# Nanobody mutations at the interface with a Bradyrhizobium DUF1330 protein

Target, a DUF1330 domain-containing protein from Bradyrhizobium: MPKAYWIVHVTVHNEARYPEYLAAAMPVFEKYGANFIVRNGPYEVVEGATRQRNFVIEFKDRTTAMKCYTCADYQAAKAIRQKYSDGDFVIIDGPE

Starting nanobody, numbered sequentially along the chain: EVQLLESGGGEVQPGGSLRLSCAASGFTMSKYVMSWYRQAPGKQREWVSVILVDGVATYAESVKGRFTISRDNAKNTLYLQMSSLRAEDTAVYYCARQPDDFDYNGKKSWGQGTLVTVKP

Predicted complex (target, then binder):
């Protein structure tokens, strides 16, 4: 099974409150074996546009990546995230 | 060197109370978001509570109204006041300096934990 990835771009508009999401989401990411291989590093836009914060999160396969997103605990964390940020989330297969 | 040391765990009867403490060294606690987590044997670690830099606290639904997170900046110590304890609160409780989103897989500072047992 190929690995799968969350490709995530987020703009945080309430920096003081966003950590509530981070605290709620962390155990869910641990449960599903999320590996943050790009973690909001410094970046340069070379064409087009992106958002404030950018991540690549690796999972063992597509099923696991999707279960992390769809599970009740992550959906509760997402509700918090959406109060304080706007984001684009893509779940995509890596190469074999 | 960042260190966190939890204490105050023990056995209690249902309905009882405990106060957990987390003494911090190697950093100024008031500059960081601080959290409590817990893990029952054989279960996934779960979030309990977080206190933000400005002092605003939030709680997991399962403990809201029964637990209070606080800190004493002069003692560099985080607290969890637990009341109305139930059997399902039995777990090892961990204090954490909460990472931001660029540190999800980065170095996280955890204490060694303190065991709370609520006897059935």
């Amino acid at each position: 099974m190929p690995k799968a990835y969350w490709i995530v771009h987020v703009t945080v508009h309430n920096e003081a409150r966003y950590p509530e999401y981070l605290a709620a989401a962390m155990p869910v990411f641990e449960k599903y074996g999320a590996n943050f291989i790009v973690r909001n590093g410094p970046y340069e836009v070379v064409e087009g546009a992106t958002r404030q914060r950018n991540f690549v999160i690796e999972f063992k396969d597509r099923t696991t990546a999707m279960k992390c997103y769809t599970c009740a605990d992550y959906q509760a964390a997402k509700a918090i995230r959406q109060k304080y940020s706007d984001g684009d989330f893509v779940i995509i297969d890596g190469p074999e | 060197e960042v260190q966190l040391l939890e204490s105050g765990g023990g056995e209690v009867q249902p309905g009882g109370s405990l106060r957990l403490s987390c003494a911090a060294s190697g950093f100024t606690m008031s500059k960081y978001v601080m959290s409590w987590y817990r893990q029952a044997p054989g279960k996934q670690r779960e979030w309990v509570s977080v206190i933000l830099v400005d002092g605003v606290a939030t709680y997991a639904e399962s403990v809201k109204g029964r637990f209070t997170i606080s800190r004493d900046n002069a003692k560099n110590t985080l607290y969890l006041q637990m009341s109305s304890l139930r059997a399902e609160d039995t777990a090892v409780y961990y204090c954490a300096r909460q990472p931001d989103d660029f540190d999800y897989n980065g170095k996280k500072s955890w204490g060694q934990g303190t065991l709370v047992t609520v006897k059935p």

Nothing was measured: all structures and effects on binding are computed predictions.

## CDR3 and CDR1

The first candidate carried Asn105Ala in CDR3, where the asparagine only grazed target Arg39. It was predicted to bind more weakly than the starting nanobody, which remained the template, the best design so far. It could not be placed reliably on the target, and so faint a contact did not explain the loss.

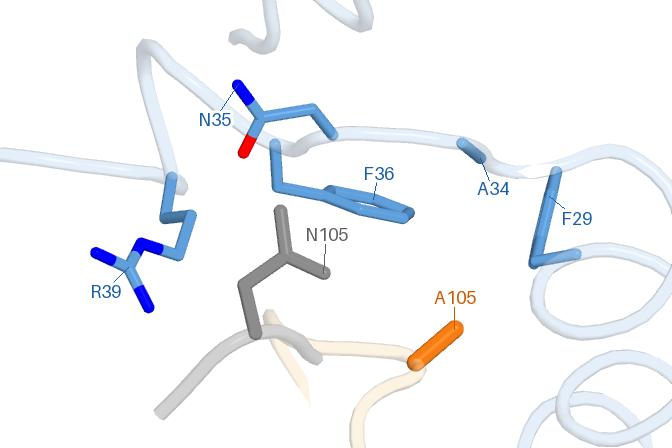
Asn105Ala superposed on the template's pose, with the old side chain in gray, the new one in orange, and target residues including Phe36 and Arg39 in blue. Each close-up shows one of several predicted models, with close polar atoms joined by dashes; the text counts only contacts that most of the models share.

Asn105Ser put a small polar side chain at the same position beside target Arg39. The calculation disfavored it and gave no dependable binding mode. With the alanine result, this suggested that the length or shape of asparagine mattered, perhaps to the loop's conformation.

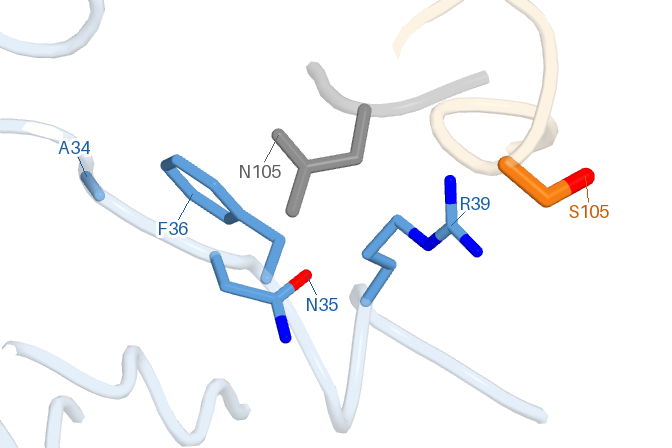
Asn105Ser superposed on the template's pose, with target Asn35, Phe36 and Arg39.

In CDR1, Val33Asp replaced a valine that rested against target Pro19. Predicted binding was far weaker, and the complex became uncertain. A proline ring offers no hydrogen-bond donor, so a carboxylate against it would probably shed water without compensation.

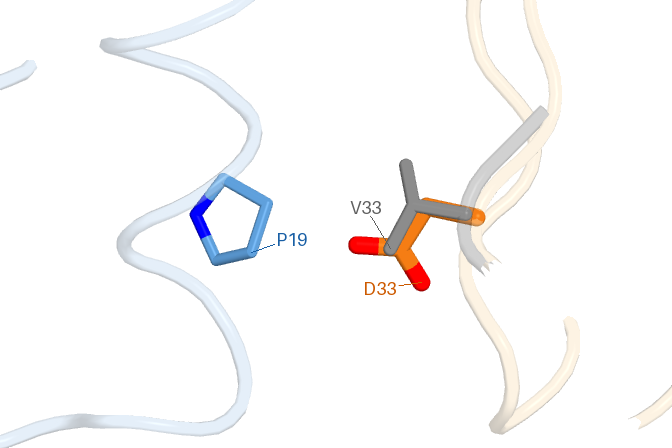
Val33Asp superposed on the template's pose, with target Pro19.

## CDR2 and the target helix

Thr58Ser removed a methyl group from a threonine in contact with target Glu20. The modelled interface improved, and this candidate became the template. Ser58 kept the contact and added a hydrogen bond to the glutamate, while binder Pro99 came against target Met26. The unbranched side chain may have oriented its hydroxyl more freely.

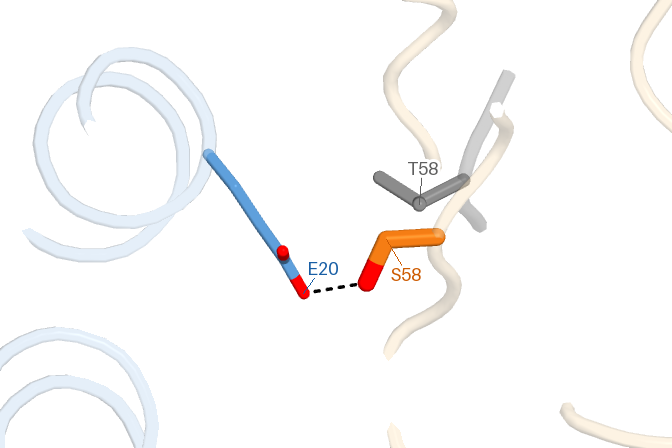
Thr58Ser with target Glu20.

Ser58His exchanged that hydrogen-bond partner of target Glu20 for an imidazole ring. It was strongly disfavored by the calculation. No reliable arrangement emerged, but the ring was plausibly too bulky to reproduce the serine's geometry.

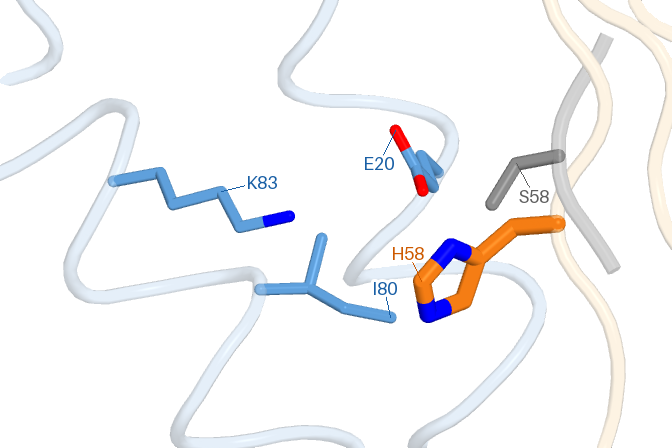
Ser58His with target Glu20, Ile80 and Lys83.

Leu52Tyr enlarged a side chain lying against target Arg17 and Pro19. The modelled interface deteriorated sharply, leaving the nanobody's position in doubt. A space that accommodated leucine may have been too tight for a long, rigid aromatic group.

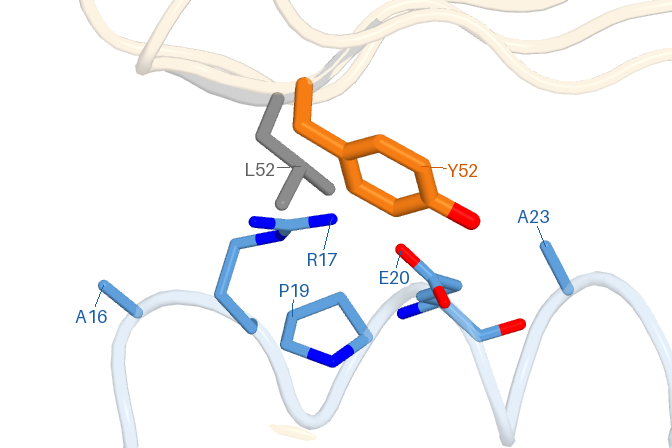
Leu52Tyr with target Arg17, Pro19 and Glu20.

Ser58Arg introduced a positive charge where serine had bonded to target Glu20. This candidate was predicted to bind more weakly. Arg58 formed a salt bridge with the glutamate, and binder Arg45 gained one with target Glu30. However, Arg58 also approached target Arg17, and binder Asp101 lost its packing against target Arg53. Repulsion and added bulk probably outweighed the new ion pairs.

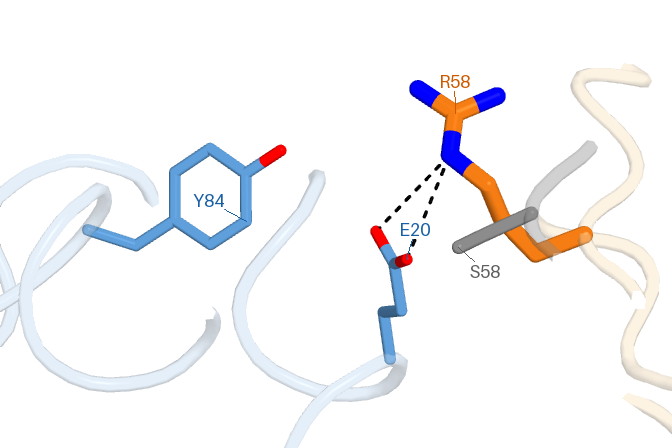
Ser58Arg with target Glu20 and Tyr84.

## Charged and nonpolar contacts across the loops

Asp54Tyr/Asp101Leu/Tyr104Leu altered CDR2 and CDR3 together. Asp54 had formed a salt bridge with target Arg17, Asp101 had paired with target Arg53 and touched target Leu22, and Tyr104 had lain against target Met26 and Phe36. Predicted binding fell steeply, with no trustworthy structure. Removing the acidic partners of the arginines was a plausible cause, although no mutation was tested alone.

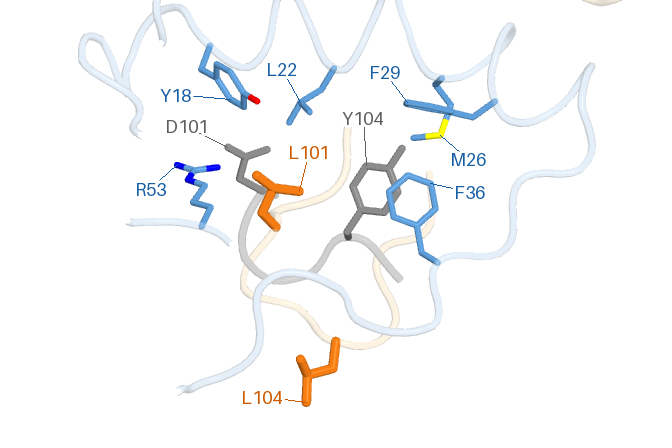
Asp101Leu/Tyr104Leu superposed on the template's pose, with target Leu22, Met26, Phe36 and Arg53.

Val50His/Ser58His/Asp101Tyr introduced rings where Val50 had touched target Glu20 and Ala23, Ser58 had bonded to target Glu20, and Asp101 had paired with target Arg53. The calculation strongly disfavored the combination and did not settle on a complex. Ser58His had been very damaging alone, so little could be inferred about its companions.

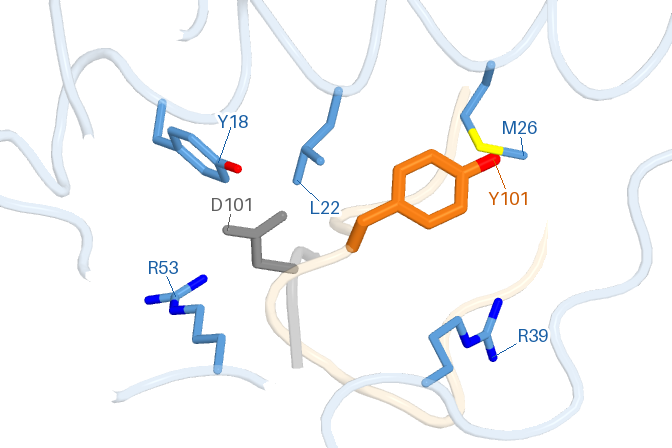
Asp101Tyr with target Leu22, Arg39 and Arg53.

Asn105Asp converted an amide, which in this template rested against target Arg39, into a carboxylate. Predicted binding was essentially unchanged, and the template was kept. Asp105 made a salt bridge with the arginine and binder Leu52 reached target Glu20, but binder Pro99 and Asp101 lost packing against target Met26 and Arg53, respectively. Gains and losses may have cancelled. Aspartate also preserves the shape of asparagine, which could explain why it fared better than alanine or serine.

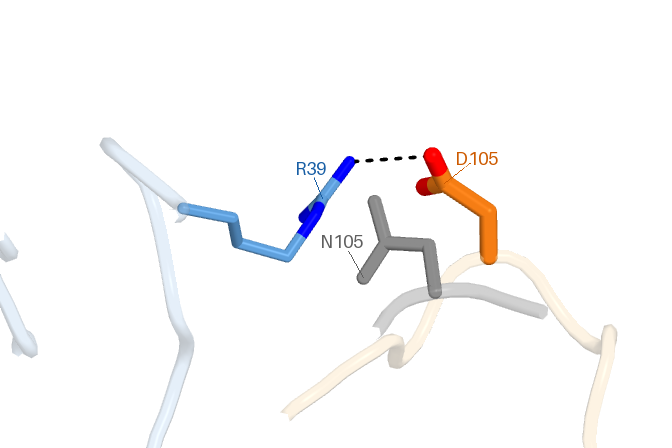
Asn105Asp with target Arg39.

Leu52Asp/Ser58Lys/Asn105Glu placed charges at positions that had contacted target Arg17 and Pro19, target Glu20, and target Arg39, respectively. The candidate was predicted to bind far more weakly, and its placement was unreliable. Each new charge had an opposite partner nearby, but this apparently could not replace the leucine's nonpolar surface or the serine's compact fit. The individual effects were unresolved.

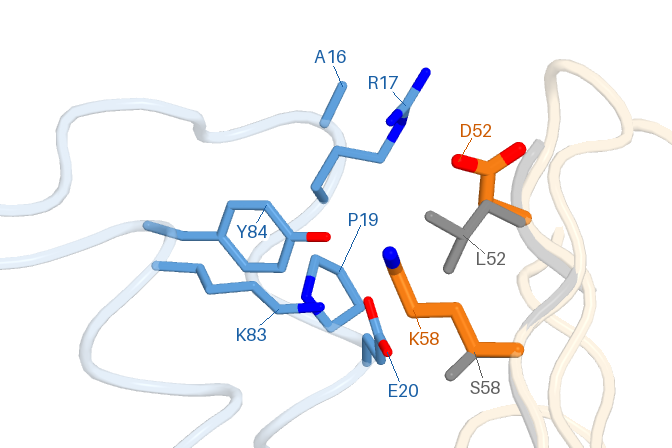
Leu52Asp/Ser58Lys superposed on the template's pose, with target Arg17, Pro19 and Glu20.

In Ser35Trp/Val50Lys/Ser58Tyr, all three side chains grew. Ser35 had brushed target Ala23, Val50 had touched target Glu20 and Ala23, and Ser58 had bonded to the same glutamate. The modelled interface deteriorated severely, with no credible binding mode. Together, the larger residues probably held the target helix away from the nanobody.

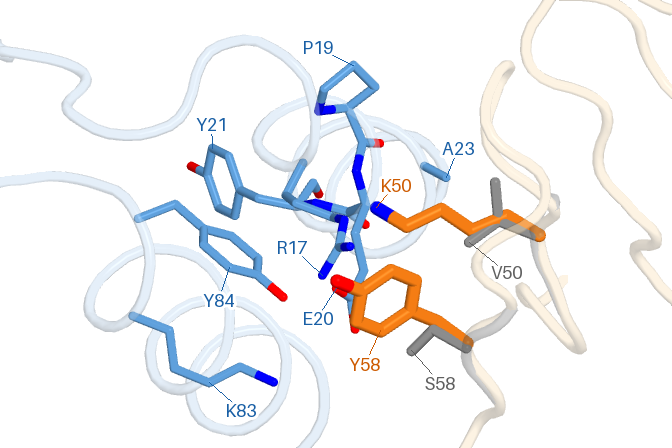
Val50Lys/Ser58Tyr superposed on the template's pose, with target Pro19, Glu20 and Ala23.

Ser58Arg/Asp101Ser/Tyr104Glu changed the partners of target Glu20 and Arg53, along with the ring against target Met26 and Phe36. It was heavily disfavored by the calculation, and its contacts could not be assigned. The loss exceeded that from Ser58Arg alone, suggesting a further cost in CDR3, possibly from placing glutamate against nonpolar residues.

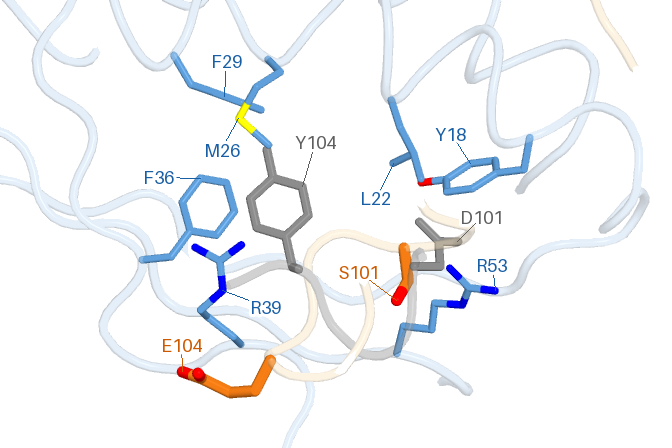
Asp101Ser/Tyr104Glu with target Leu22, Met26, Phe36 and Arg53.

## CDR3 and the surface around target Leu22 and Met26

The next candidate was Val56Gly/Asp103Gly/Lys108Ile. Val56 had touched target Arg17, Asp103 had no persistent target contact, and Lys108 had lain against target Met26. It was predicted to bind more tightly, and all three mutations entered the template.

Gly56 made no lasting contact, the Gly103 backbone hydrogen-bonded to target Arg39, and Ile108 stayed against target Met26, joined by binder Tyr37 and Trp110. Binder Tyr104 also reached target Asn40. Meanwhile, binder Pro99 left target Met26, and binder Asp101 lost its packing and salt bridge with target Arg53, indicating that this ion pair was dispensable here. A more hydrophobic setting for the methionine and a freer CDR3 backbone may both have helped, but no single mutation could be credited.

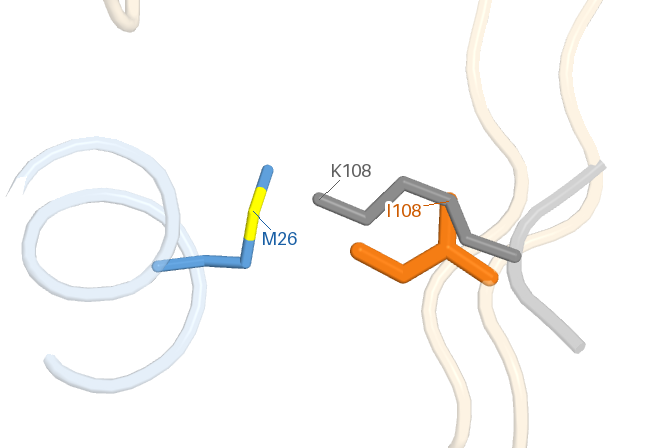
Lys108Ile with target Met26.

Gln98Phe replaced a polar residue in contact with target Ala23. The calculation favored it, and it was carried forward. Phe98 covered both target Leu22 and Ala23, and binder Trp47 regained contact with target Pro27. The ring probably matched this nonpolar stretch of helix better than an amide did.

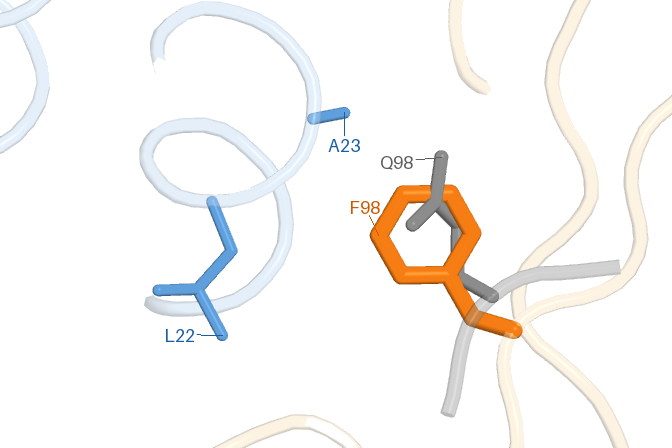
Gln98Phe with target Leu22 and Ala23.

Gly103Leu added a side chain where glycine now only skimmed target Arg39, Asn40 and Phe55. The candidate was neither favored nor disfavored, so glycine was retained. Leu103 contacted target Tyr18, Leu22, Arg53 and Phe55, and the backbone of binder Gly106 bonded to target Arg39. These additions did not explain the neutral result, though a cost in loop conformation may have offset them.

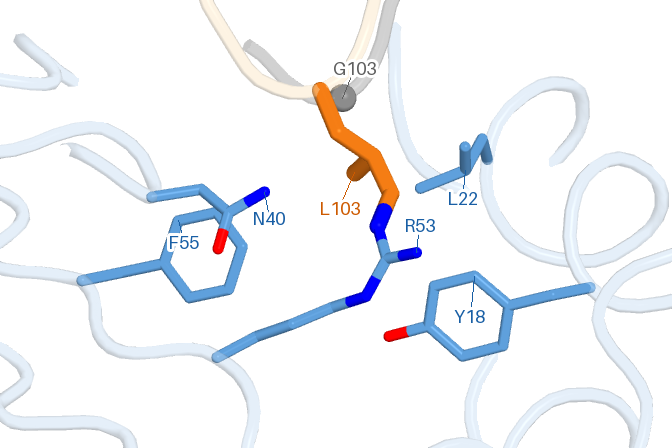
Gly103Leu with target Tyr18, Leu22, Arg53 and Phe55.

## The loops around target Glu20 and Arg39

Ser35Thr/Ser58Asp/Phe102Arg altered a marginal contact with target Ala23, the hydrogen bond to target Glu20, and a phenylalanine that touched target Leu22 while its backbone bonded to target Arg39. The modelled interface deteriorated. Thr35 remained marginal, Asp58 pressed a negative charge against the glutamate, and Arg102 merely grazed target Glu15 and Asn40. Either repulsion or loss of the phenylalanine's contacts could have been responsible.

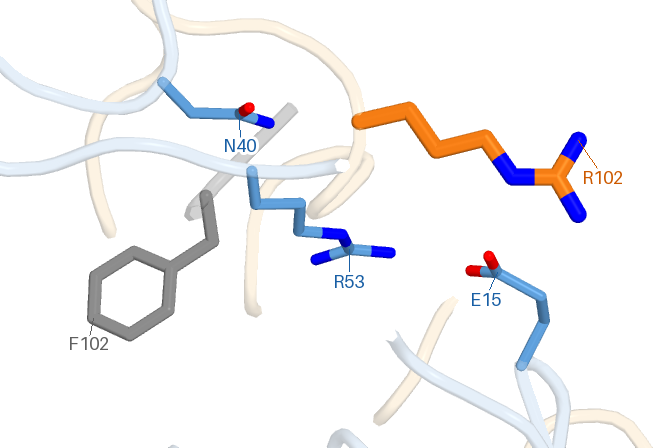
Phe102Arg, with the template superposed on the candidate's pose, beside target Glu15, Asn40 and Arg53.

Leu52Lys/Ser58Tyr/Gly103Tyr replaced the leucine now touching target Arg17, Pro19 and Glu20, the serine bonded to that glutamate, and the glycine near target Arg39. Much weaker binding was predicted, without a well-defined complex. Lysine beside the target's Arg17 and crowding at binder position 58 were both plausible causes.

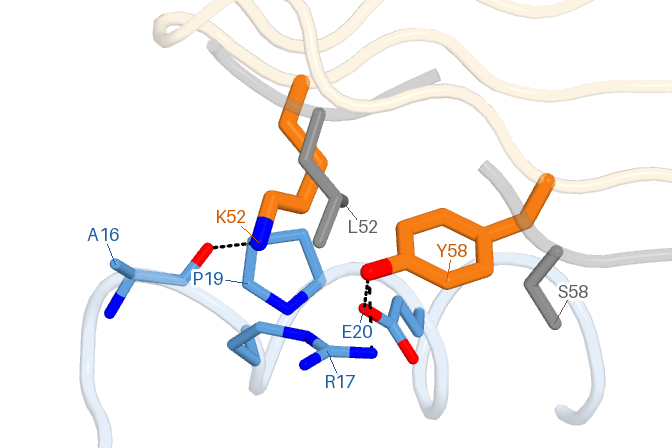
Leu52Lys/Ser58Tyr with target Arg17, Pro19 and Glu20.

Leu52Gln/Phe98Met/Gly106Glu changed the same leucine, the ring over target Leu22 and Ala23, and a glycine in faint contact with target Arg39. The calculation strongly disfavored it. Gln52 hydrogen-bonded to target Glu20 and the backbone of target Arg17 but no longer covered target Pro19. Met98 kept the ring's partners, and Glu106 found no stable one. Binder Phe102 gained target Tyr18, whereas binder Trp47 lost target Pro27. The new hydrogen bonds apparently did not repay the lost nonpolar packing, although the mutations were not separated.

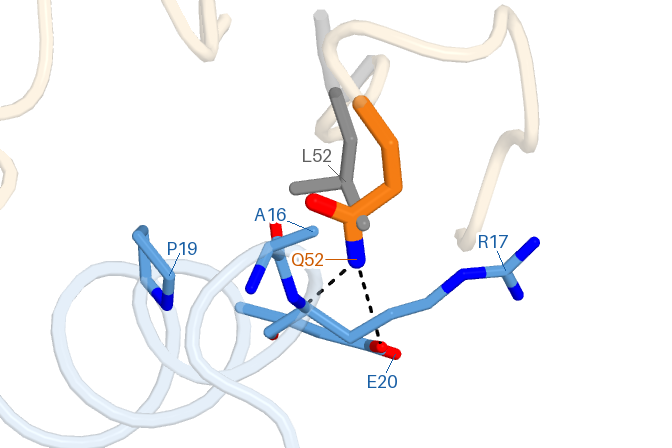
Leu52Gln with target Arg17, Pro19 and Glu20.

## The interface as a whole

The best design carried Val56Gly/Thr58Ser/Gln98Phe/Asp103Gly/Lys108Ile. It was predicted to bind far more tightly than the starting nanobody, and its interface was modelled with confidence.

Final sequence: EVQLLESGGGEVQPGGSLRLSCAASGFTMSKYVMSWYRQAPGKQREWVSVILVDGGASYAESVKGRFTISRDNAKNTLYLQMSSLRAEDTAVYYCARFPDDFGYNGKISWGQGTLVTVKP

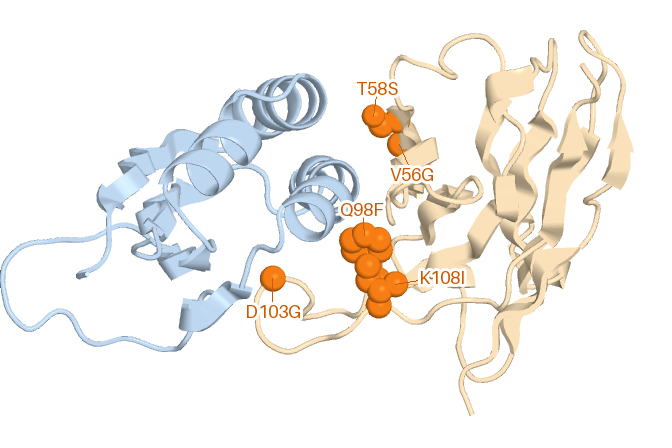
The final complex, with the target in pale blue, the nanobody in pale orange, and side chains differing from the start as orange spheres.

The predictions favored nonpolar coverage of the target's helical face. Binder Val33 and Leu52 met target Pro19, and binder Phe98 and Phe102 met target Leu22. Binder Tyr37, Trp47, Val50 and Phe98 gathered around target Ala23, with the first two extending to target Pro27, while binder Tyr37, Ile108 and Trp110 surrounded target Met26.

Around this core, the favored design used a small hydrogen-bond donor, Ser58, against target Glu20, an acidic Asp54 against target Arg17, and a basic Arg45 against target Glu30. In CDR3, the Phe102 backbone bonded to target Arg39, and Tyr104 lay along the target loop from Asn40 to Pro42. Binder position 105 accepted asparagine or aspartate, and position 103 glycine or leucine.

The calculations argued against aspartate at binder position 33, tyrosine at 52, large residues at 58, and alanine or serine at 105. Polar or charged replacements at 50 and 52 were also disfavored, though only tested in combinations. An added salt bridge, hydrogen bond or hydrophobic contact did not by itself ensure tighter predicted binding, and every favored candidate preserved or extended the nonpolar coverage of the helix.